# Nanobody mutations against a Nitrosococcus CheW-like protein

The target is a CheW-like domain-containing protein from Nitrosococcus.

Target sequence: MSPDSIAMTSLRRLIGYQVQHQGIPCQIVEVLEEGPVLVLQEIACNRVIQPDQFGKARRWVPQILEIRVRGSSGQLTPGFLDLGVVQFLLP

Starting nanobody, numbered sequentially like the target: QVQLQESGGGLVQAGGSLRLSCAASGTSSIPEAMGWYRQAPGKEREFVAAIDIGGNTNYADSVKGRFTISRDNAKNTVYLQMNSLKPEDTAVYYCAVRIFDDAVGDYVVYWGQGTQVTVSS

Predicted structure:
């Protein structure tokens, strides 16, 4: 287990925020330390419907997306920047 | 070593405009985020606006529609255009930049010295 950094503390503050990813509303649901990686869950209804125990559609199955925060050279990725969560990069 | 130089503050009448600048020097790195904070006497420092390397911006509710943040990456400079100024905008304005520091081996937030903005009624 690596110690938490100031960057990880700031990223964890994003959990629960709604963002746009390629025009689709999503919620940030988790931050993975390795990477780091943001885990997003789509909120919209273009998800796969999961049938209930009677074979009827019951609810949409949300799509899970992973957005790597930094690339191999340590730069912020375009995917992260496109989320527009800029103020979490400053105190 | 990174150094920040703020300029553009001063005294202005309510309804007027000012443009703040903050230039980062002493580095070949481009800041991944730059922003402005302000602190009025007896109050805590508060966020005003920020812009990231991709051009995304965020503003405090109290300044939306009146203030515009922009950056010039060729000059490592961030600007705050302040229009329709009000007496409650009176504060010391600080720039902040997040940039990779080779000596630390990590990203560091640097703060400017502050520039006074005074809006008279």
């Amino acid at each position: 287990m690596s110690p938490d950094s100031i960057a990880m503390t700031s990223l964890r503050r994003l959990i629960g925020y709604q963002v746009q990813h390629q025009g689709i509303p999503c919620q940030i649901v988790e931050v993975l330390e390795e990477g780091p990686v943001l885990v997003l869950q789509e909120i919209a209804c273009n998800r796969v419907i999961q049938p209930d125990q009677f074979g009827k559609a019951r609810r949409w199955v949300p799509q899970i997306l992973e957005i790597r925060v930094r690339g191999s050279s340590g730069q912020l990725t375009p995917g992260f920047l496109d989320l527009g969560v800029v103020q979490f990069l400053l105190p | 070593q990174v150094q920040l130089q703020e300029s553009g503050g001063g005294l202005v009448q309510a309804g007027g405009s000012l443009r703040l600048s903050c230039a980062a020097s002493g580095t070949s790195s481009i800041p991944e985020a730059m922003g402005w904070y302000r602190q009025a006497p007896g109050k805590e420092r508060e966020f005003v606006a920020a812009i990231d390397i991709g051009g995304n911006t965020n503003y405090a509710d109290s300044v939306k529609g009146r203030f515009t943040i922009s950056r010039d990456n060729a000059k490592n400079t961030v600007y705050l255009q302040m229009n329709s100024l009000k007496p409650e905008d009176t504060a010391v304005y600080y720039c902040a930049v997040r940039i990779f520091d080779d000596a630390v081996g990590d990203y560091v937030v640097y703060w400017g010295q502050g520039t006074q903005v005074t809006v008279s009624s």

All structures and binding effects here are computed predictions, and none has been tested experimentally.

## G35R, R98K and Y107H

Mutating the nanobody with G35R, R98K and Y107H makes the modelled interaction much weaker. Originally, G35 in CDR1 grazes target L90, while in CDR3, R98 rests on target L89 and Y107 on target R70. The mutant has no reliable pose, and no single mutation can be blamed. The starting design remains the running best.

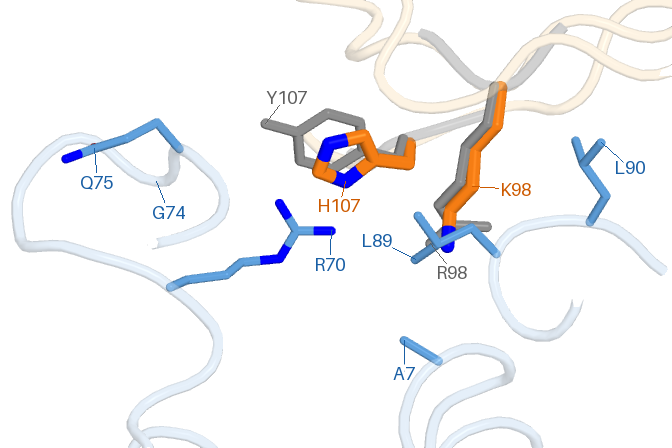
R98K and Y107H overlaid on the earlier pose near target R70 and L89, with old side chains gray, new ones orange and target residues blue. Dashes in these pictures mark polar contacts in a single prediction; the text counts only contacts that most of the models share.

## E32D

With E32D in CDR1, the modelled interaction gets stronger. Glutamate forms a salt bridge with target R70 and touches L76, whereas the shorter aspartate lies against target V86. The pose shifts: binder A33, D52 and N58 gain contacts with target V86, Q87 and F88, respectively, while a few others lapse. The new seating may outweigh the lost salt bridge. This mutant becomes the running best.

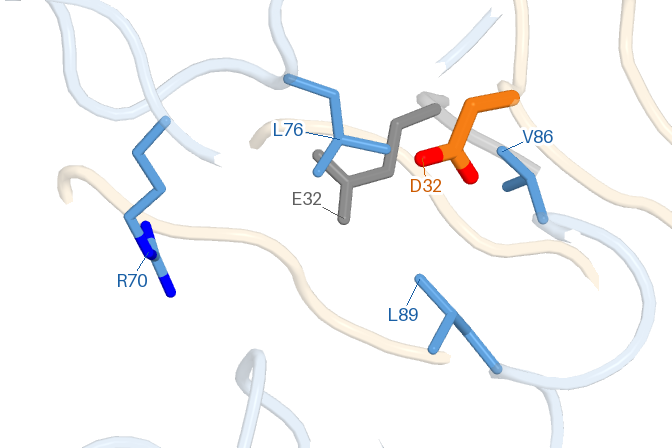
E32D with target R70, L76 and V86.

## D106V

D106V in CDR3 leaves the modelled interaction far weaker. The aspartate hydrogen-bonds to and rests against target S5, and pairs with target R70. Valine can supply neither polar link, which may explain why no dependable pose emerges in this background. D106 stays.

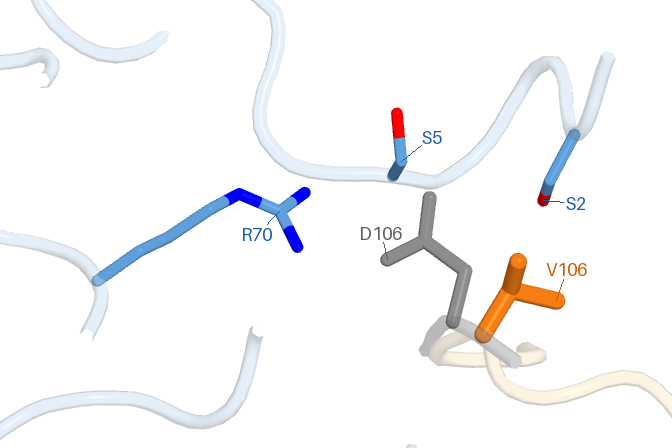
D106V overlaid on the earlier pose near target S2, S5 and R70.

## R98I

The modelled interaction strengthens with R98I. Arginine touches only target L89, while isoleucine reaches S5, L89 and L90. A compact hydrocarbon side chain plausibly suits the two leucines better than a long, charged one. Elsewhere, binder D32 moves from target V86 to L76, F100 leaves target G74, and D106 stops packing against target S5. R98I joins the running best.

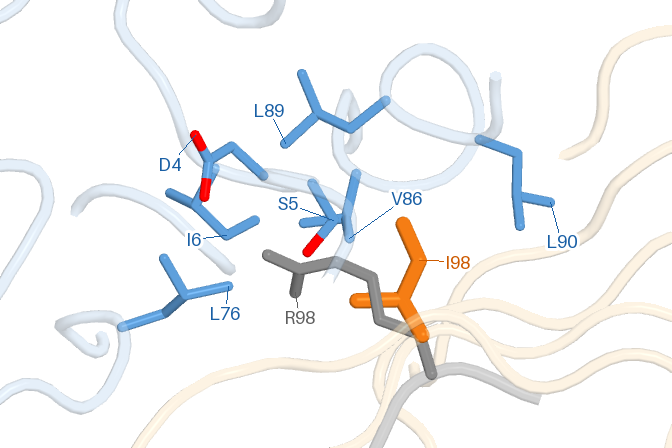
R98I with target S5, L89 and L90.

## N56Y

N56Y in CDR2 leaves the modelled interaction essentially unchanged. Both side chains lie against target G84, so the ring finds no new partner. Binder D106 also comes near the like-charged target D4. The mutation is not kept.

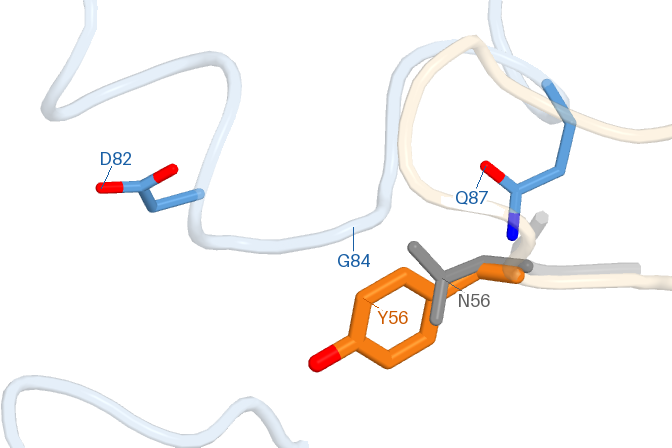
N56Y with target D82, G84 and Q87.

## A33V

A33V in CDR1 weakens the modelled interaction sharply. Alanine fits against target V86 and L90; valine keeps both and adds Q87, while framework Y37 trades packing against target P91 for L90. The extra methyl groups probably crowd a close fit. A33 is retained.

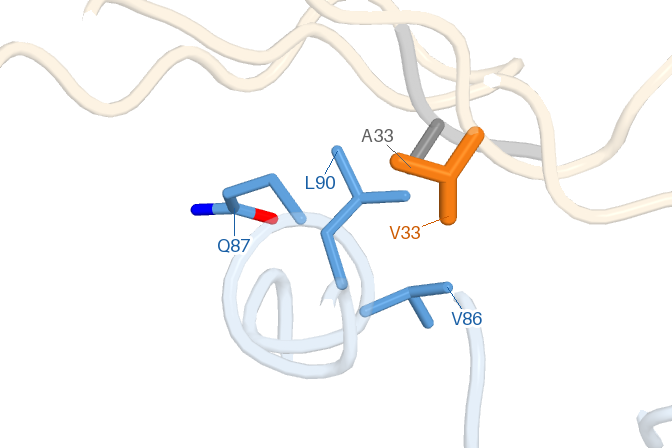
A33V with target V86, Q87 and L90.

## D106V in the I98 background

On the running best that now carries I98, D106V makes little difference to the modelled interaction. Here the aspartate offers only its salt bridge to target R70. Valine instead rests against target D4, the backbone of binder Y107 gains hydrogen bonds to target D4 and S5, and F100 regains target G74. These gains may offset the lost ion pair, showing how a mutation's cost can depend on its neighbours. The running best is unchanged.

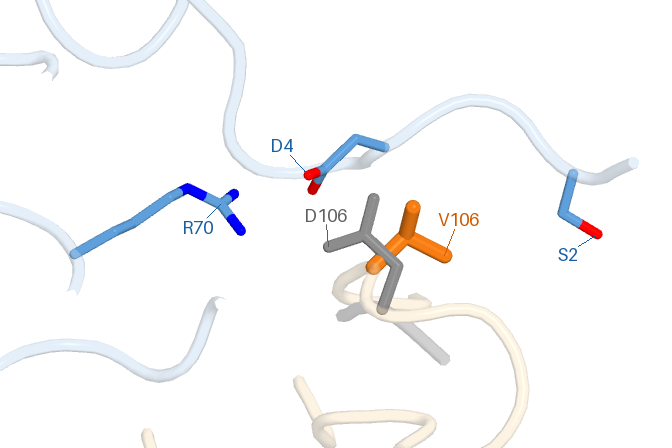
D106V with target S2, D4 and R70.

## I30S, N56Y and D106V

Together, I30S, N56Y and D106V make the modelled interaction stronger. Position 30 in CDR1 has no lasting target contact with either residue, and Y56 stays against target G84. V106 again exchanges the salt bridge for target D4, with the same gains at binder F100 and Y107. N56Y and D106V are each neutral alone and I30S is untested alone, so the credit belongs to the combination. All three enter the running best.

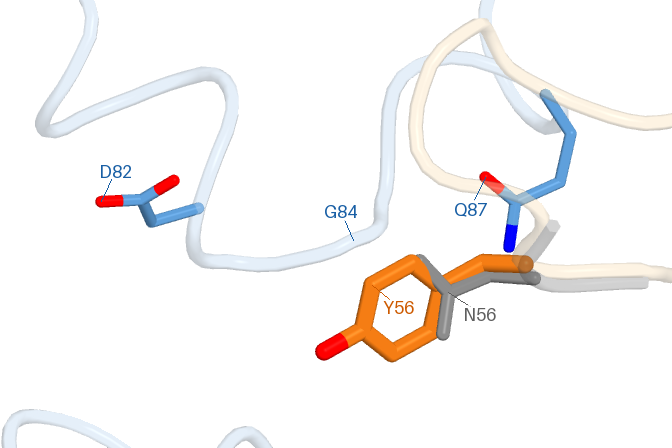
N56Y with target D82, G84 and Q87.

## N58I

A much weaker modelled interaction follows N58I in CDR2. Asparagine lies against target F88, but isoleucine meets L90 in a different pose. The small polar residue may help maintain the original orientation, and it is kept.

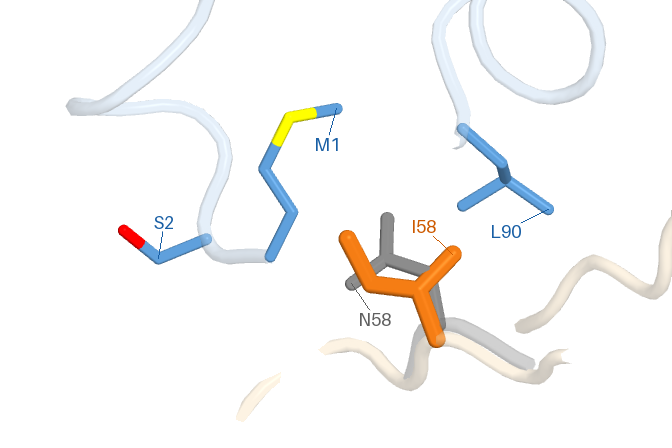
N58I near target M1, S2 and L90, with the old binder overlaid on the new pose.

## A33V, F100M and V106L

Combining A33V, F100M and V106L greatly weakens the modelled interaction. In the running best, A33 touches target V86 and L90, F100 covers target G74 and Q75, and V106 meets target D4. The mutant cannot be placed reliably. A33V is damaging alone and could suffice here, so the other two cannot be judged. None is kept.

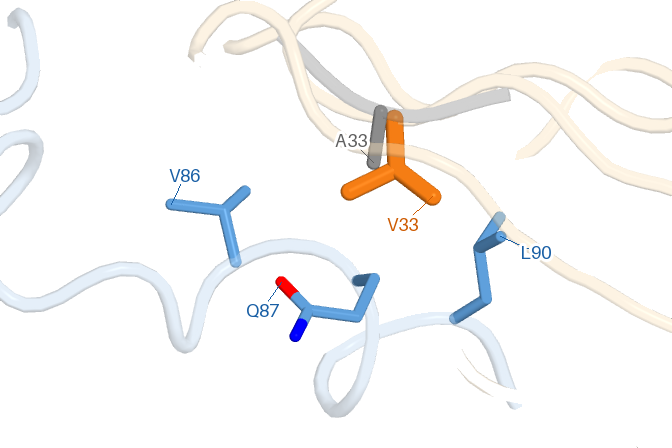
A33V overlaid on the earlier pose near target V86, Q87 and L90.

## I98Y

With I98Y, the modelled interaction gets weaker. Tyrosine touches target L89 and L90 just as isoleucine does, but binder V106 loses target D4 and Y107 loses backbone hydrogen bonds to target D4 and S5. The larger ring may disturb how CDR3 lies along the target's N-terminal segment. I98 remains.

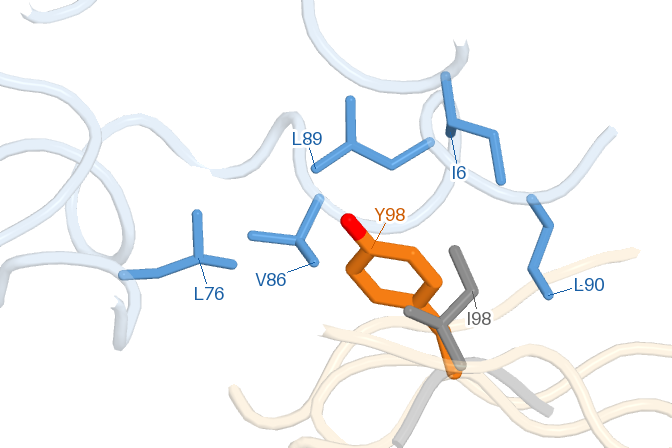
I98Y with target I6, L89 and L90.

## D102S

The modelled interaction holds about level with D102S in CDR3. Neither residue makes a persistent target contact, so this charge appears dispensable. The running best keeps D102.

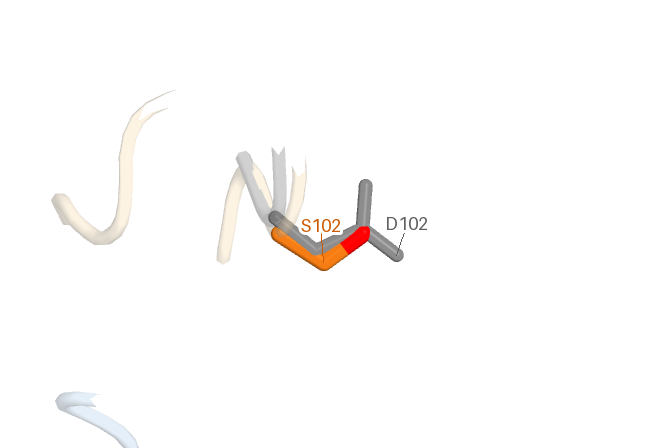
D102S, with no target residue close enough to be drawn.

## Y56V

Y56V yields a weaker modelled interaction. Valine retains tyrosine's contact with target G84 and adds Q87, while binder V104 reaches target M1. These contacts do not explain the decline, and size alone is unlikely to, since asparagine matches tyrosine in an earlier background. Y56 stays.

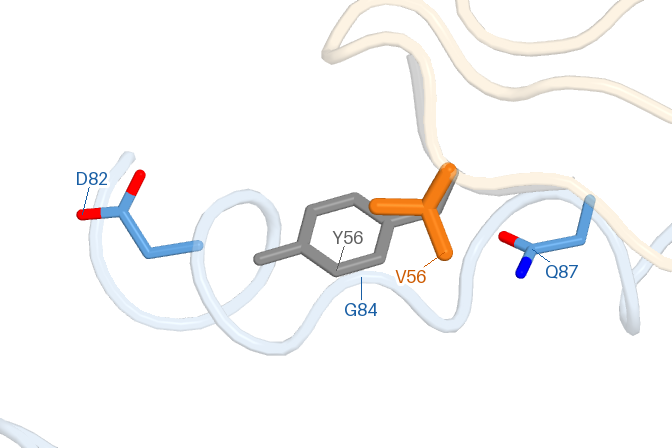
Y56V with target D82, G84 and Q87.

## G105E

G105E in CDR3 has no appreciable effect on the modelled interaction. Glycine only skims target D4 and R70, and glutamate only skims S73, forming no salt bridge. The mutation is set aside.

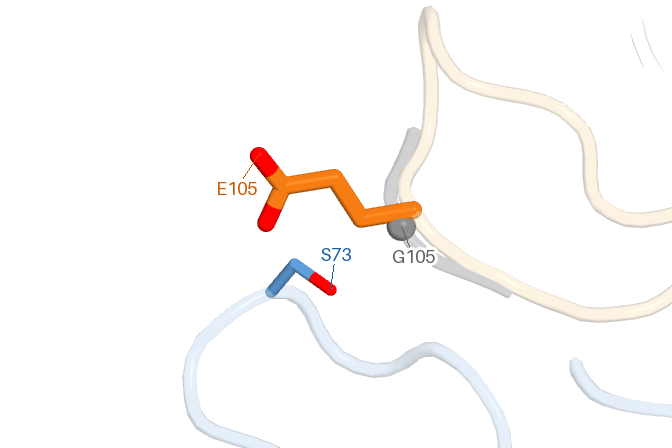
G105E with target S73.

## D52E

Lengthening a CDR2 side chain with D52E weakens the modelled interaction. Aspartate rests against target V86 and Q87. Glutamate also reaches target G84 and hydrogen-bonds to the backbone of V85, V86 and Q87 and to the Q87 side chain, while binder Y56 engages target D82. The richer network does not account for the loss; perhaps stripping water from the carboxylate costs more than the bonds return. D52 is retained.

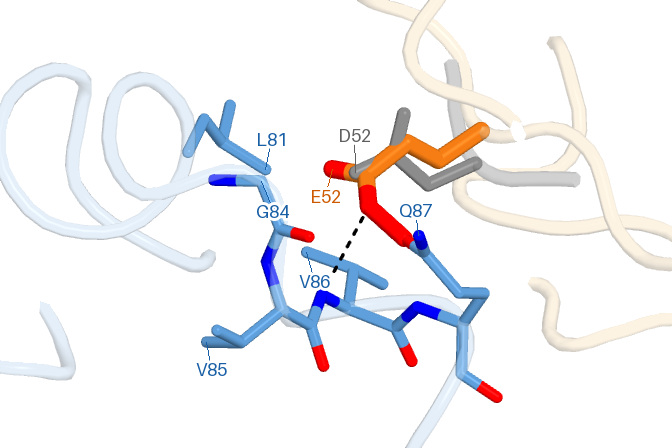
D52E with target G84, V85, V86 and Q87.

## Y107N

The modelled interaction becomes far weaker with Y107N. Tyrosine lies among target I6, R70, Q75 and L76 and hydrogen-bonds to the L76 backbone, while its own backbone binds target D4 and S5. Asparagine keeps S5, I6 and L76 and hydrogen-bonds to R70, but loses the rest, and binder V109 loses its backbone bond to target S5. A small amide apparently cannot replace a ring that bridges two target loops. Y107 stays.

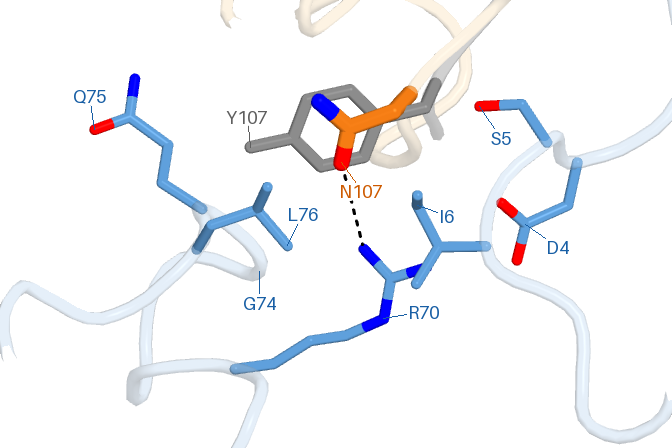
Y107N with target D4, S5, I6, R70, Q75 and L76.

## T57G

T57G in CDR2 makes the modelled interaction much weaker. Both residues merely brush target Q87, so contacts offer no explanation. Glycine may loosen the backbone between binder Y56 and N58. The mutation is not kept.

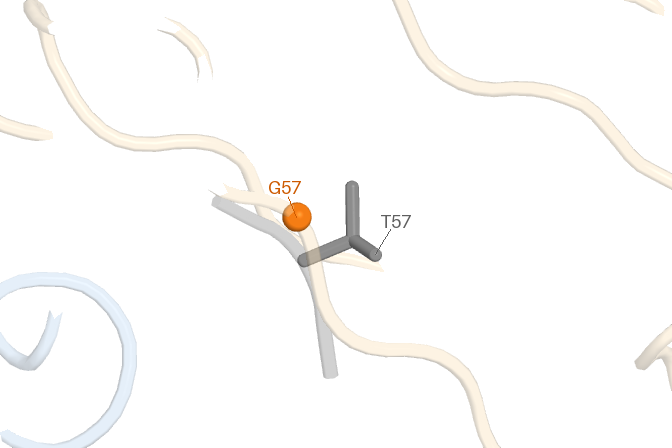
T57G, with no target residue close enough to be drawn.

## The resulting design

The best design overall carries I30S, E32D, N56Y, R98I and D106V. Its modelled interaction is far stronger than the starting nanobody's, and its interface is predicted with confidence.

Final sequence: QVQLQESGGGLVQAGGSLRLSCAASGTSSSPDAMGWYRQAPGKEREFVAAIDIGGYTNYADSVKGRFTISRDNAKNTVYLQMNSLKPEDTAVYYCAVIIFDDAVGVYVVYWGQGTQVTVSS

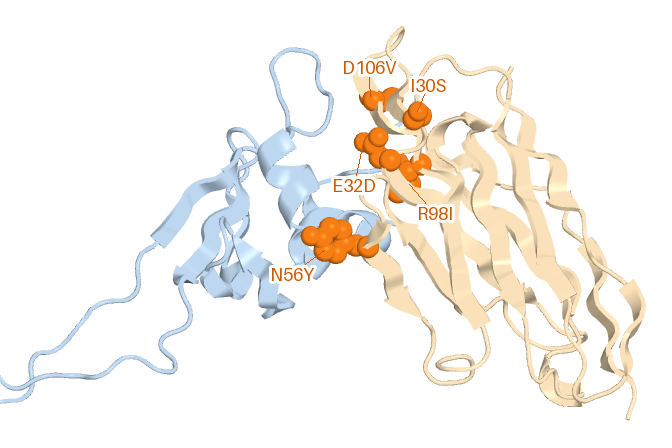
The final complex, with the target pale blue, the binder pale orange and side chains that differ from the start as orange spheres.

## What the target asks of a binder

The predictions favor a close fit along the target's C-terminal stretch. On the binder, this means a small A33 against target V86 and L90, an aliphatic I98 against target L89 and L90, and short polar D52 and N58 beside target V86, Q87 and F88. Binder Y56 lies over target G84, while Y37, V109 and W111 surround the terminal target P91.

At the target's loops, the predictions favor aromatic Y107 among target I6, R70, Q75 and L76, with its backbone bonded to target D4 and S5. Binder F100 covers target G74 and Q75, and aspartate is preferred to glutamate at position 32. A salt bridge to target R70 is not essential, although valine at 106 is tolerated only in the backgrounds carrying I98. Binder positions 102 and 105 accept the mutations tried.

The predictions argue against added bulk at binder positions 33 and 52, tyrosine at 98, valine at 56, glycine at 57, isoleucine at 58 and loss of the ring at 107. Extra contacts alone are no guarantee of a stronger modelled interaction.